The starting design is a 74-residue helical minibinder set against a mostly helical surface of N-acetylglucosamine-6-phosphate isomerase.

Target sequence: MTPRTICLHGPESTGKSTLAPRLAAHLGGEVAEEYGREYAEARGIDFTMQDLVEIARTHDAGVQTMLAAGLTPLILDTDPLMTAVWADMLFGRRDPWFDAWNDTADLYLLFDIDLPWVADGTRMFGEPAQRQRFFDLSKAELERRGVRWALVSGEDEARWQSVLRAVEAAS

Starting binder sequence: QRPITPEDVRELAYIGQQYARAKYRARGDAPSGLTREEIREGLERVREFLEKNDYPPVREALRRYRELLEELLR

Predicted complex (target, then binder):
Amino acid sequence: MTPRTICLHGPESTGKSTLAPRLAAHLGGEVAEEYGREYAEARGIDFTMQDLVEIARTHDAGVQTMLAAGLTPLILDTDPLMTAVWADMLFGRRDPWFDAWNDTADLYLLFDIDLPWVADGTRMFGEPAQRQRFFDLSKAELERRGVRWALVSGEDEARWQSVLRAVEAAS
Amino acid sequence: QRPITPEDVRELAYIGQQYARAKYRARGDAPSGLTREEIREGLERVREFLEKNDYPPVREALRRYRELLEELLR
């Protein structure tokens, strides 16, 4: 049975926002778009811990509203687990809200850093060592939370096929 | 009832997000950044959504959101 919620997880420049609408269309579902982009534009890119908590809980509220409306399968372009990784990267610690949040998705797709970094003015941690650390923390978060997840890798259509295999295996 | 559209989906996500921010502000919880202009826009959008759509699972929540925004503007 197709997972009701599928969250795209992992570092920037890994193809999440490109593949989210494609996957939603393929499954006959919808996308919950990443909230933090609008928030960053409104406040700039100098986040505080309070900004991250507000981003995460506001994004989650949108997701819960869509789920309450019956909009499934729902493809989440990230969720609070990714925002918690941002907190760890920026501050070396996280607000307790992140560990208390537990409305995890049915399936997480961890996007590998096997694609080139692409700067867009709001993206951070593009240096190779930083990008690797972000990925490692992203994977560790999924492992720590005990959620179902699969790695997505490859380029172009191979990456799409990697997504399809992961979703099929979880169905 | 009419079929939900992609625009309706985006509108529901927006409404849910702004409702959470309005609740945080009303409780004196950590600053939400919600401005009076955002409250006015949110009120206009939720009123329009409720006039145009009837989605029973969220109907009462959206009515409460409208009432909260009306109170915040007083």

The binder's first helix supplies most of the contacts. At one end, binder I4, V9, L12 and A13 cover a largely nonpolar patch around target T65, M66 and L71, while binder V58 rests on target A68 and A69. Midway along, binder Q17 lies against target Y35 and T58. At the other end, binder R21, Y24 and D29 meet a charged area around target E54 and R57. All structures and binding changes here are computed predictions, with nothing measured.

## Design 1: R21->Q

R21->Q, in the first helix, is predicted to be severely damaging. The arginine forms a salt bridge with target E54 and leans on target T58, whereas the glutamine variant has no reliable placement on the target. A shorter, neutral side chain cannot make that bridge, which may be part of the cost.

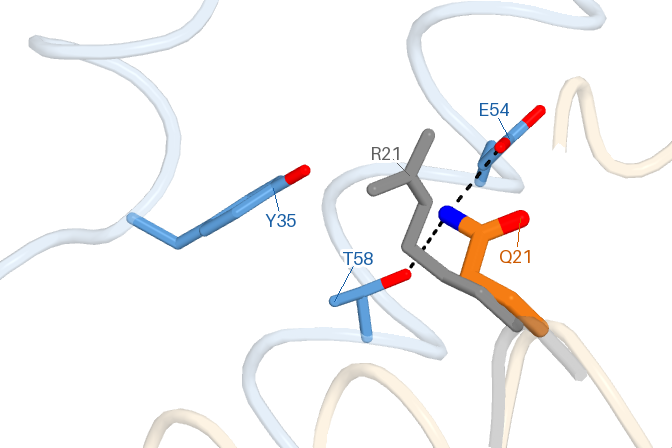
R21->Q is shown with the old side chain in gray, the new one in orange, and target Y35, E54 and T58 in blue. The close-ups each come from a single predicted structure, whose polar contacts are dashed; the text follows the consensus of the predictions, so the two can differ.

## Design 2: A30->L

The loop replacement A30->L is also predicted to be severely damaging. The alanine has no consistent target contact, yet with leucine the binder's position becomes uncertain. The contacts do not explain this, though extra bulk might disturb the loop carrying binder D29.

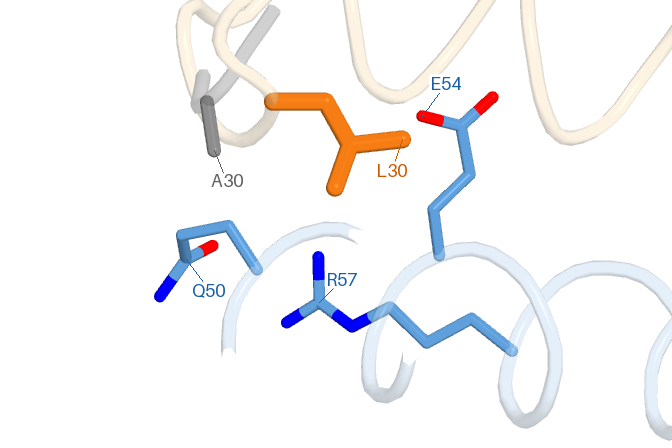
A30->L is shown with target Q50, E54 and R57.

## Design 3: A61->I

In the third helix, A61->I is predicted to be advantageous. Alanine makes no lasting contact, while the larger isoleucine just grazes target A68. It may extend the nonpolar patch beside binder V58, although so light a touch is thin evidence. This becomes the best design so far, and I61 is carried forward.

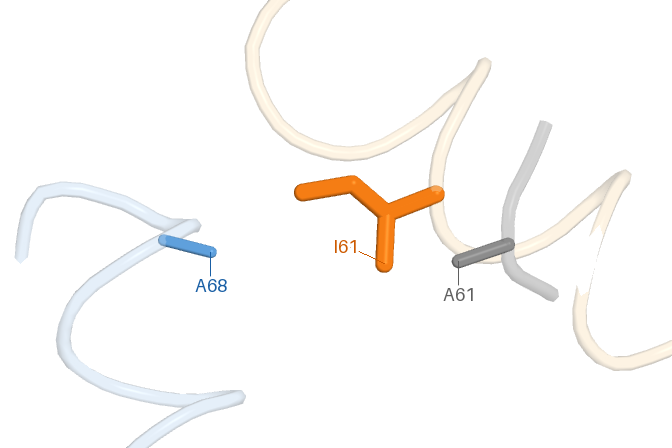
A61->I is shown with target A68.

## Design 4: Y24->I and Y65->R

Together, Y24->I and Y65->R are predicted to be highly damaging. Binder Y24, in the first helix, lies against target R57, while binder Y65, in the third, has no regular target partner. The variant cannot be placed with confidence, and the blame cannot be assigned to either replacement alone.

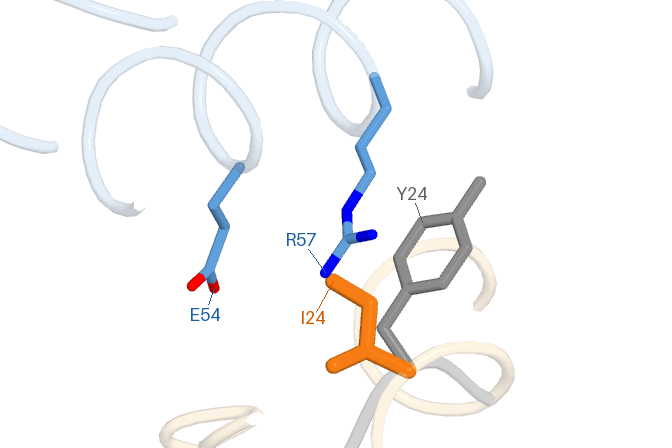
Y24->I is overlaid on the earlier design's pose, with target E54 and R57.

## Design 5: Y24->K

Y24->K is predicted to be severely damaging. The tyrosine's contact with target R57 gives way to an uncertain binding arrangement. Lysine removes a flat ring and brings a positive charge toward an arginine, and either could contribute.

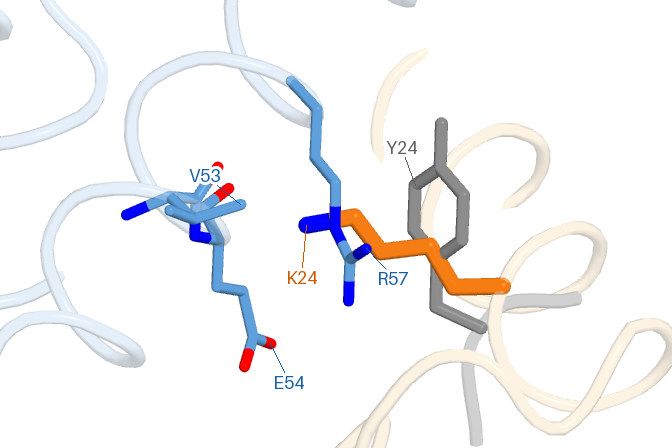
Y24->K is overlaid on the earlier design's pose, with target V53, E54 and R57.

## Design 6: Y24->F

The prediction for Y24->F is damaging, though less so than for lysine. Phenylalanine still rests against target R57, as aromatic rings often do with arginine. The missing hydroxyl may matter in this design, but no lost contact shows how.

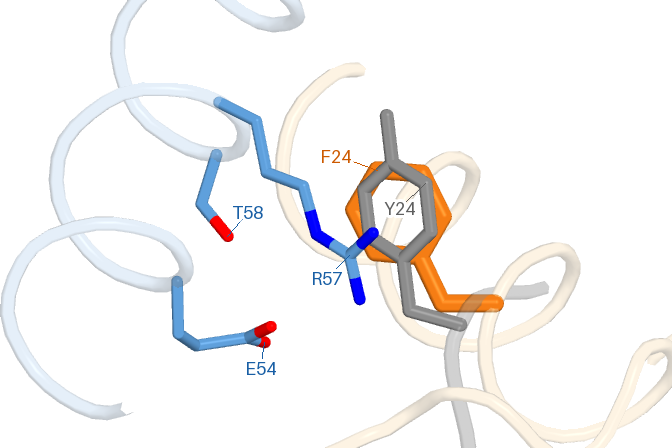
Y24->F is shown with target E54, R57 and T58.

## Design 7: A20->I and R21->Q

Pairing A20->I with R21->Q in the first helix is predicted to be highly damaging. Beforehand, binder A20 brushes target A61 and binder R21 bridges to target E54; afterward, no dependable pose emerges. R21->Q is already very costly alone, so we learn only that isoleucine does not rescue it.

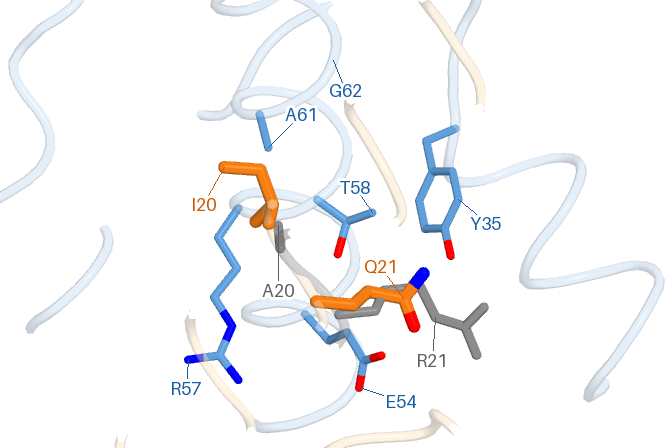
A20->I and R21->Q are overlaid on the earlier design's pose, with target residues including E54, T58 and A61.

## Design 8: V58->F

V58->F, in a loop, is predicted to be damaging. Valine sits on target A68 and A69, whereas phenylalanine shifts to target A69 and L71, and binder I61 gains contact with target T65. New contacts need not mean a better fit: the two alanines may simply suit a compact side chain.

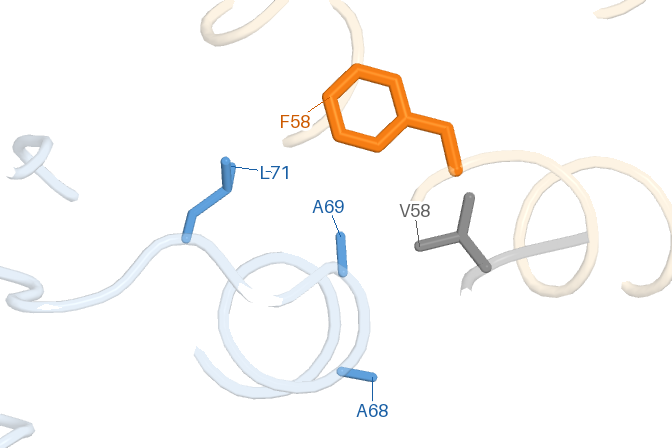
V58->F is shown with target A68, A69 and L71.

## Design 9: Y24->E

Y24->E is predicted to be severely damaging. Glutamate trades the ring's packing for a salt bridge with the same target R57. Charged groups pay a price for leaving water, so the bridge may be a poor substitute for a broad aromatic face.

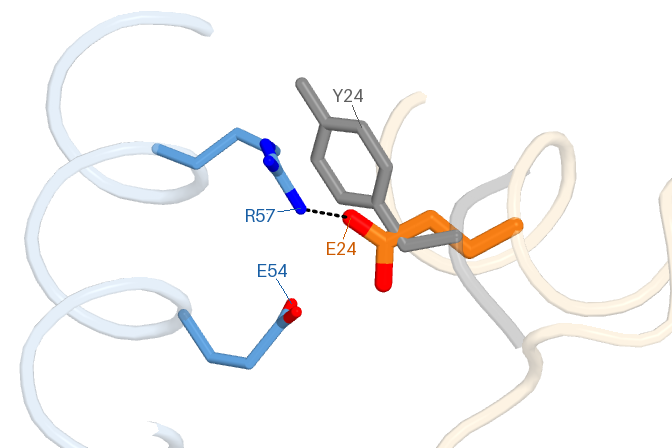
Y24->E is shown with target E54 and R57.

## Design 10: R21->S

With R21->S, the predicted effect is again highly damaging. The variant finds no convincing pose. Serine is probably too short to replace arginine's contacts with target E54 and T58, and it also supports a helix less well.

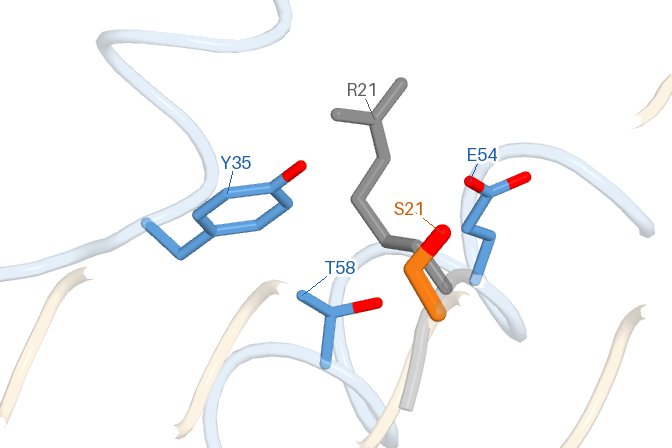
R21->S is overlaid on the earlier design's pose, with target Y35, E54 and T58.

## Design 11: A13->Q

A13->Q, in the first helix, is predicted to be advantageous. Alanine reaches only target M66. Glutamine keeps that contact, adds target A32 and G62, and forms a hydrogen bond to the backbone of target E33. It appears to fill the space between a target helix and strand while finding a partner for its polar tip. Q13 joins I61 in the best design so far.

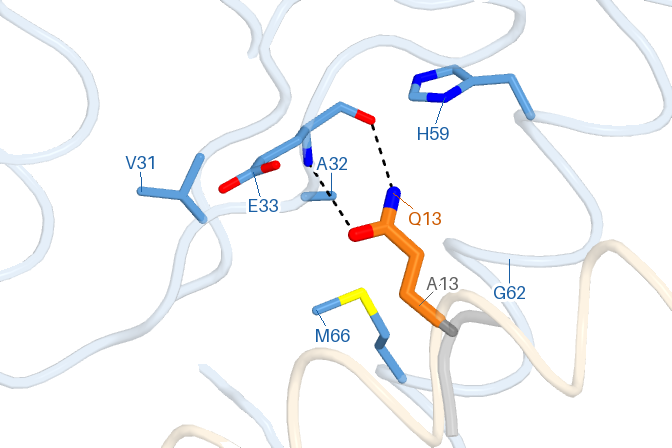
A13->Q is shown with target residues including A32, E33, G62 and M66.

## Design 12: L12->Q

Next door, L12->Q is predicted to be severely damaging. Leucine now only skims target T65, A69 and L71, yet the glutamine variant cannot be reliably positioned. Such light contacts hardly explain the loss; perhaps leucine shields this patch from water or supports the binder's own fold.

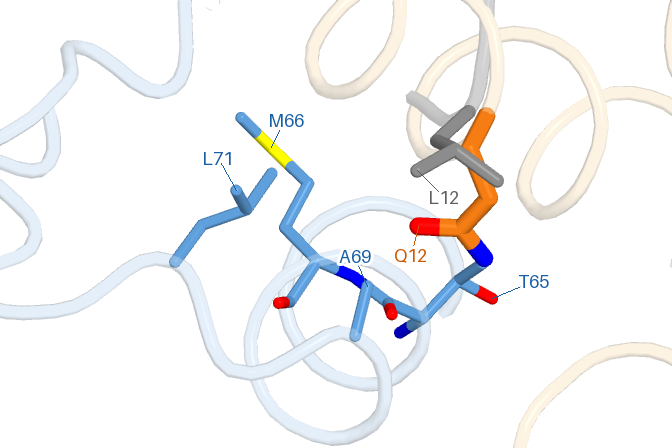
L12->Q is overlaid on the earlier design's pose, with target T65, M66, A69 and L71.

## Design 13: Y24->F

Made with Q13 present, Y24->F is predicted to be tolerated, with essentially no change. Either ring lies against target R57. The contrast with design 6 suggests that the hydroxyl's value depends on the rest of the interface. The best design so far keeps tyrosine.

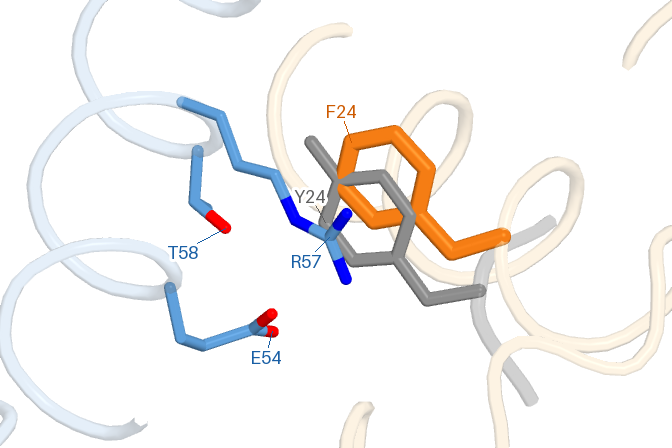
Y24->F is shown with target E54, R57 and T58.

## Design 14: R21->V

R21->V is predicted to be damaging. By now the arginine contacts target T58 without its earlier salt bridge, and valine keeps that contact. Elsewhere, binder P31 gains target E54, binder V58 loses target A68, and binder R25 approaches the like-charged target R43. The cost may come from this wider shift, suggesting that arginine offers more than a charge pair.

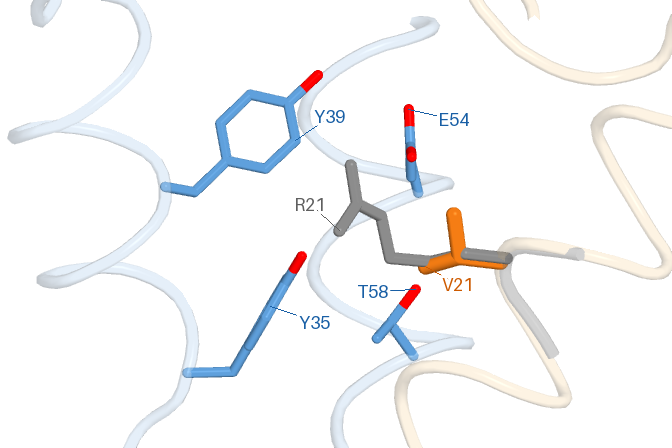
R21->V is shown with target Y35, Y39, E54 and T58.

## Design 15: Q13->V

The replacement Q13->V is predicted to be damaging. Valine retains only target M66, giving up target A32 and G62 and the backbone hydrogen bond, while binder V9 loses target E30. This supports the idea that glutamine's reach and polar tip are useful here.

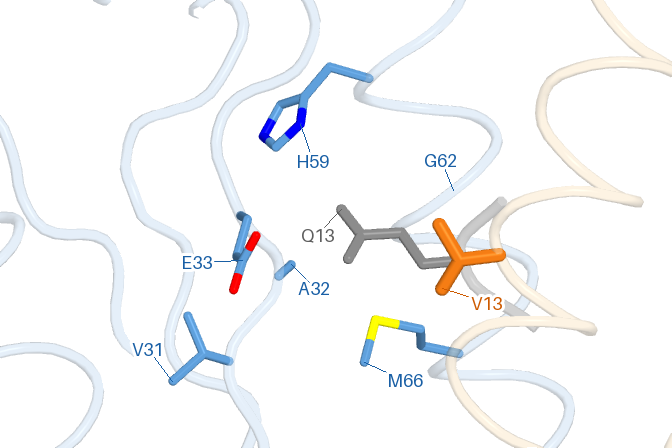
Q13->V is shown with target residues including A32, E33, G62 and M66.

## Design 16: V9->A and E51->R

In combination, V9->A and E51->R are predicted to be advantageous. In the first helix, alanine keeps valine's contact with target E30 but lets go of target L71. Binder position 51, in the second helix, has no persistent target contact before or after. The contacts do not explain the gain, and neither replacement is tested alone. Both enter the best design so far.

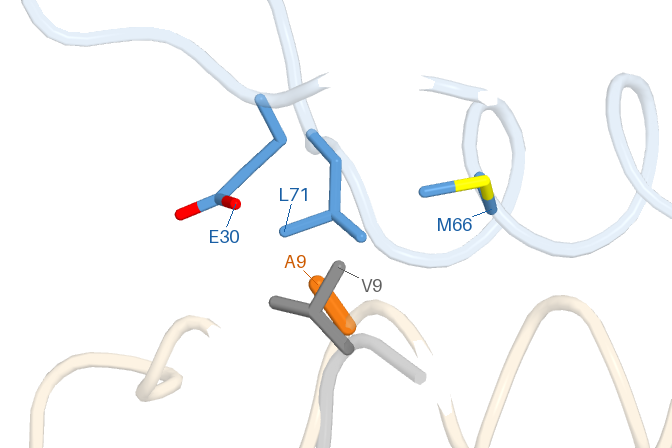
V9->A is shown with target E30, M66 and L71.

## Design 17: P6->S

Near the start of the first helix, P6->S is predicted to be tolerated, making little difference. Proline scarcely reaches target E30, whereas serine forms a hydrogen bond with it. That bond may offer little over those both groups can make with water. Proline stays.

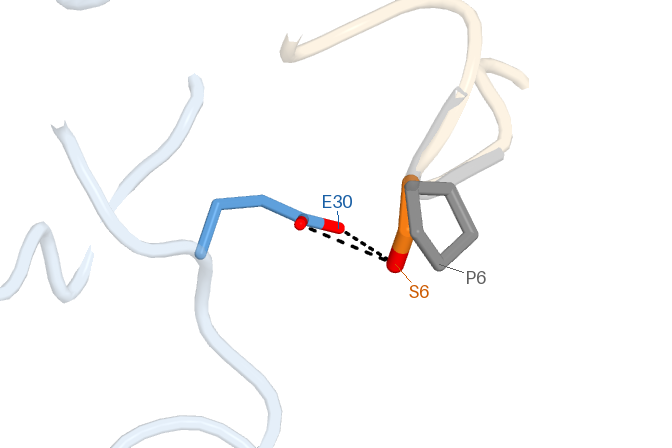
P6->S is shown with target E30.

## Design 18: Q13->F

Q13->F is predicted to be damaging. The ring keeps target A32, G62 and M66 and also presses on target E33, H59 and V63, but it cannot make the backbone hydrogen bond. As with valine, the lack of a polar tip is a plausible cause, and broader packing does not compensate.

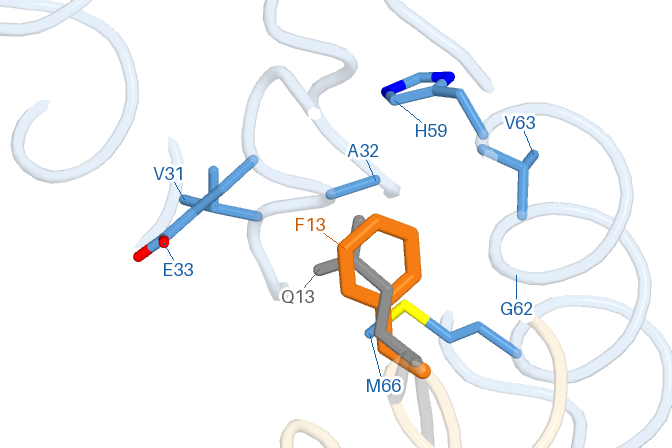
Q13->F is shown with target residues including A32, E33, H59, V63 and M66.

## What this target wants

The overall best is design 16, which carries V9->A, A13->Q, E51->R and A61->I. It is predicted to be far better than the start, with a confidently modelled interface.

Final binder sequence: QRPITPEDARELQYIGQQYARAKYRARGDAPSGLTREEIREGLERVREFLRKNDYPPVREILRRYRELLEELLR

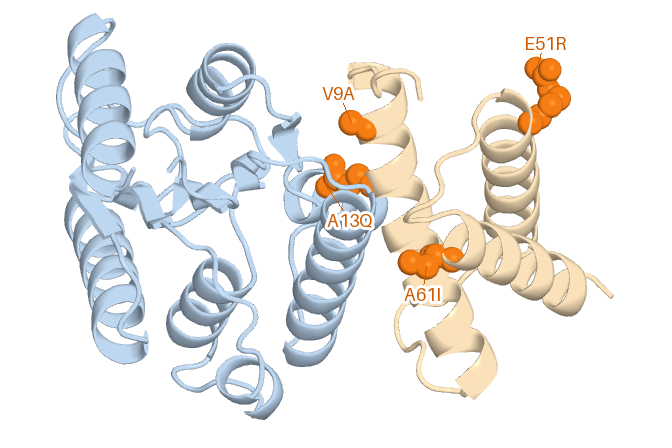
The final complex shows the target in pale blue and the binder in pale orange, with side chains that differ from the start as orange spheres.

The predictions favor an interface carried by the binder's first helix. They prefer glutamine at 13 to reach the backbone of target E33, nonpolar leucine at 12, long arginine at 21 over target T58, and an aromatic ring at 24 against target R57, with tyrosine the safer choice. Near target A68 and A69, they favor compact valine at binder position 58 and isoleucine at 61. Binder A9 and R51 are supported only as a pair.

Other contacts in the final model are untested. Binder I4 rests on target L71, binder Q17 lies on target Y35 and T58, and binder D29 pairs with target R57. Binder S32 sits against target Y39 and R43 and forms a hydrogen bond with target E54.

On the binder, the predictions argue against shortening R21, swapping the ring at 24 for a charge of either sign, making 12 polar or 13 nonpolar, and adding bulk at 30 or 58. A new salt bridge, hydrogen bond or wider contact does not by itself improve predicted binding, so weigh each against what the old side chain provides.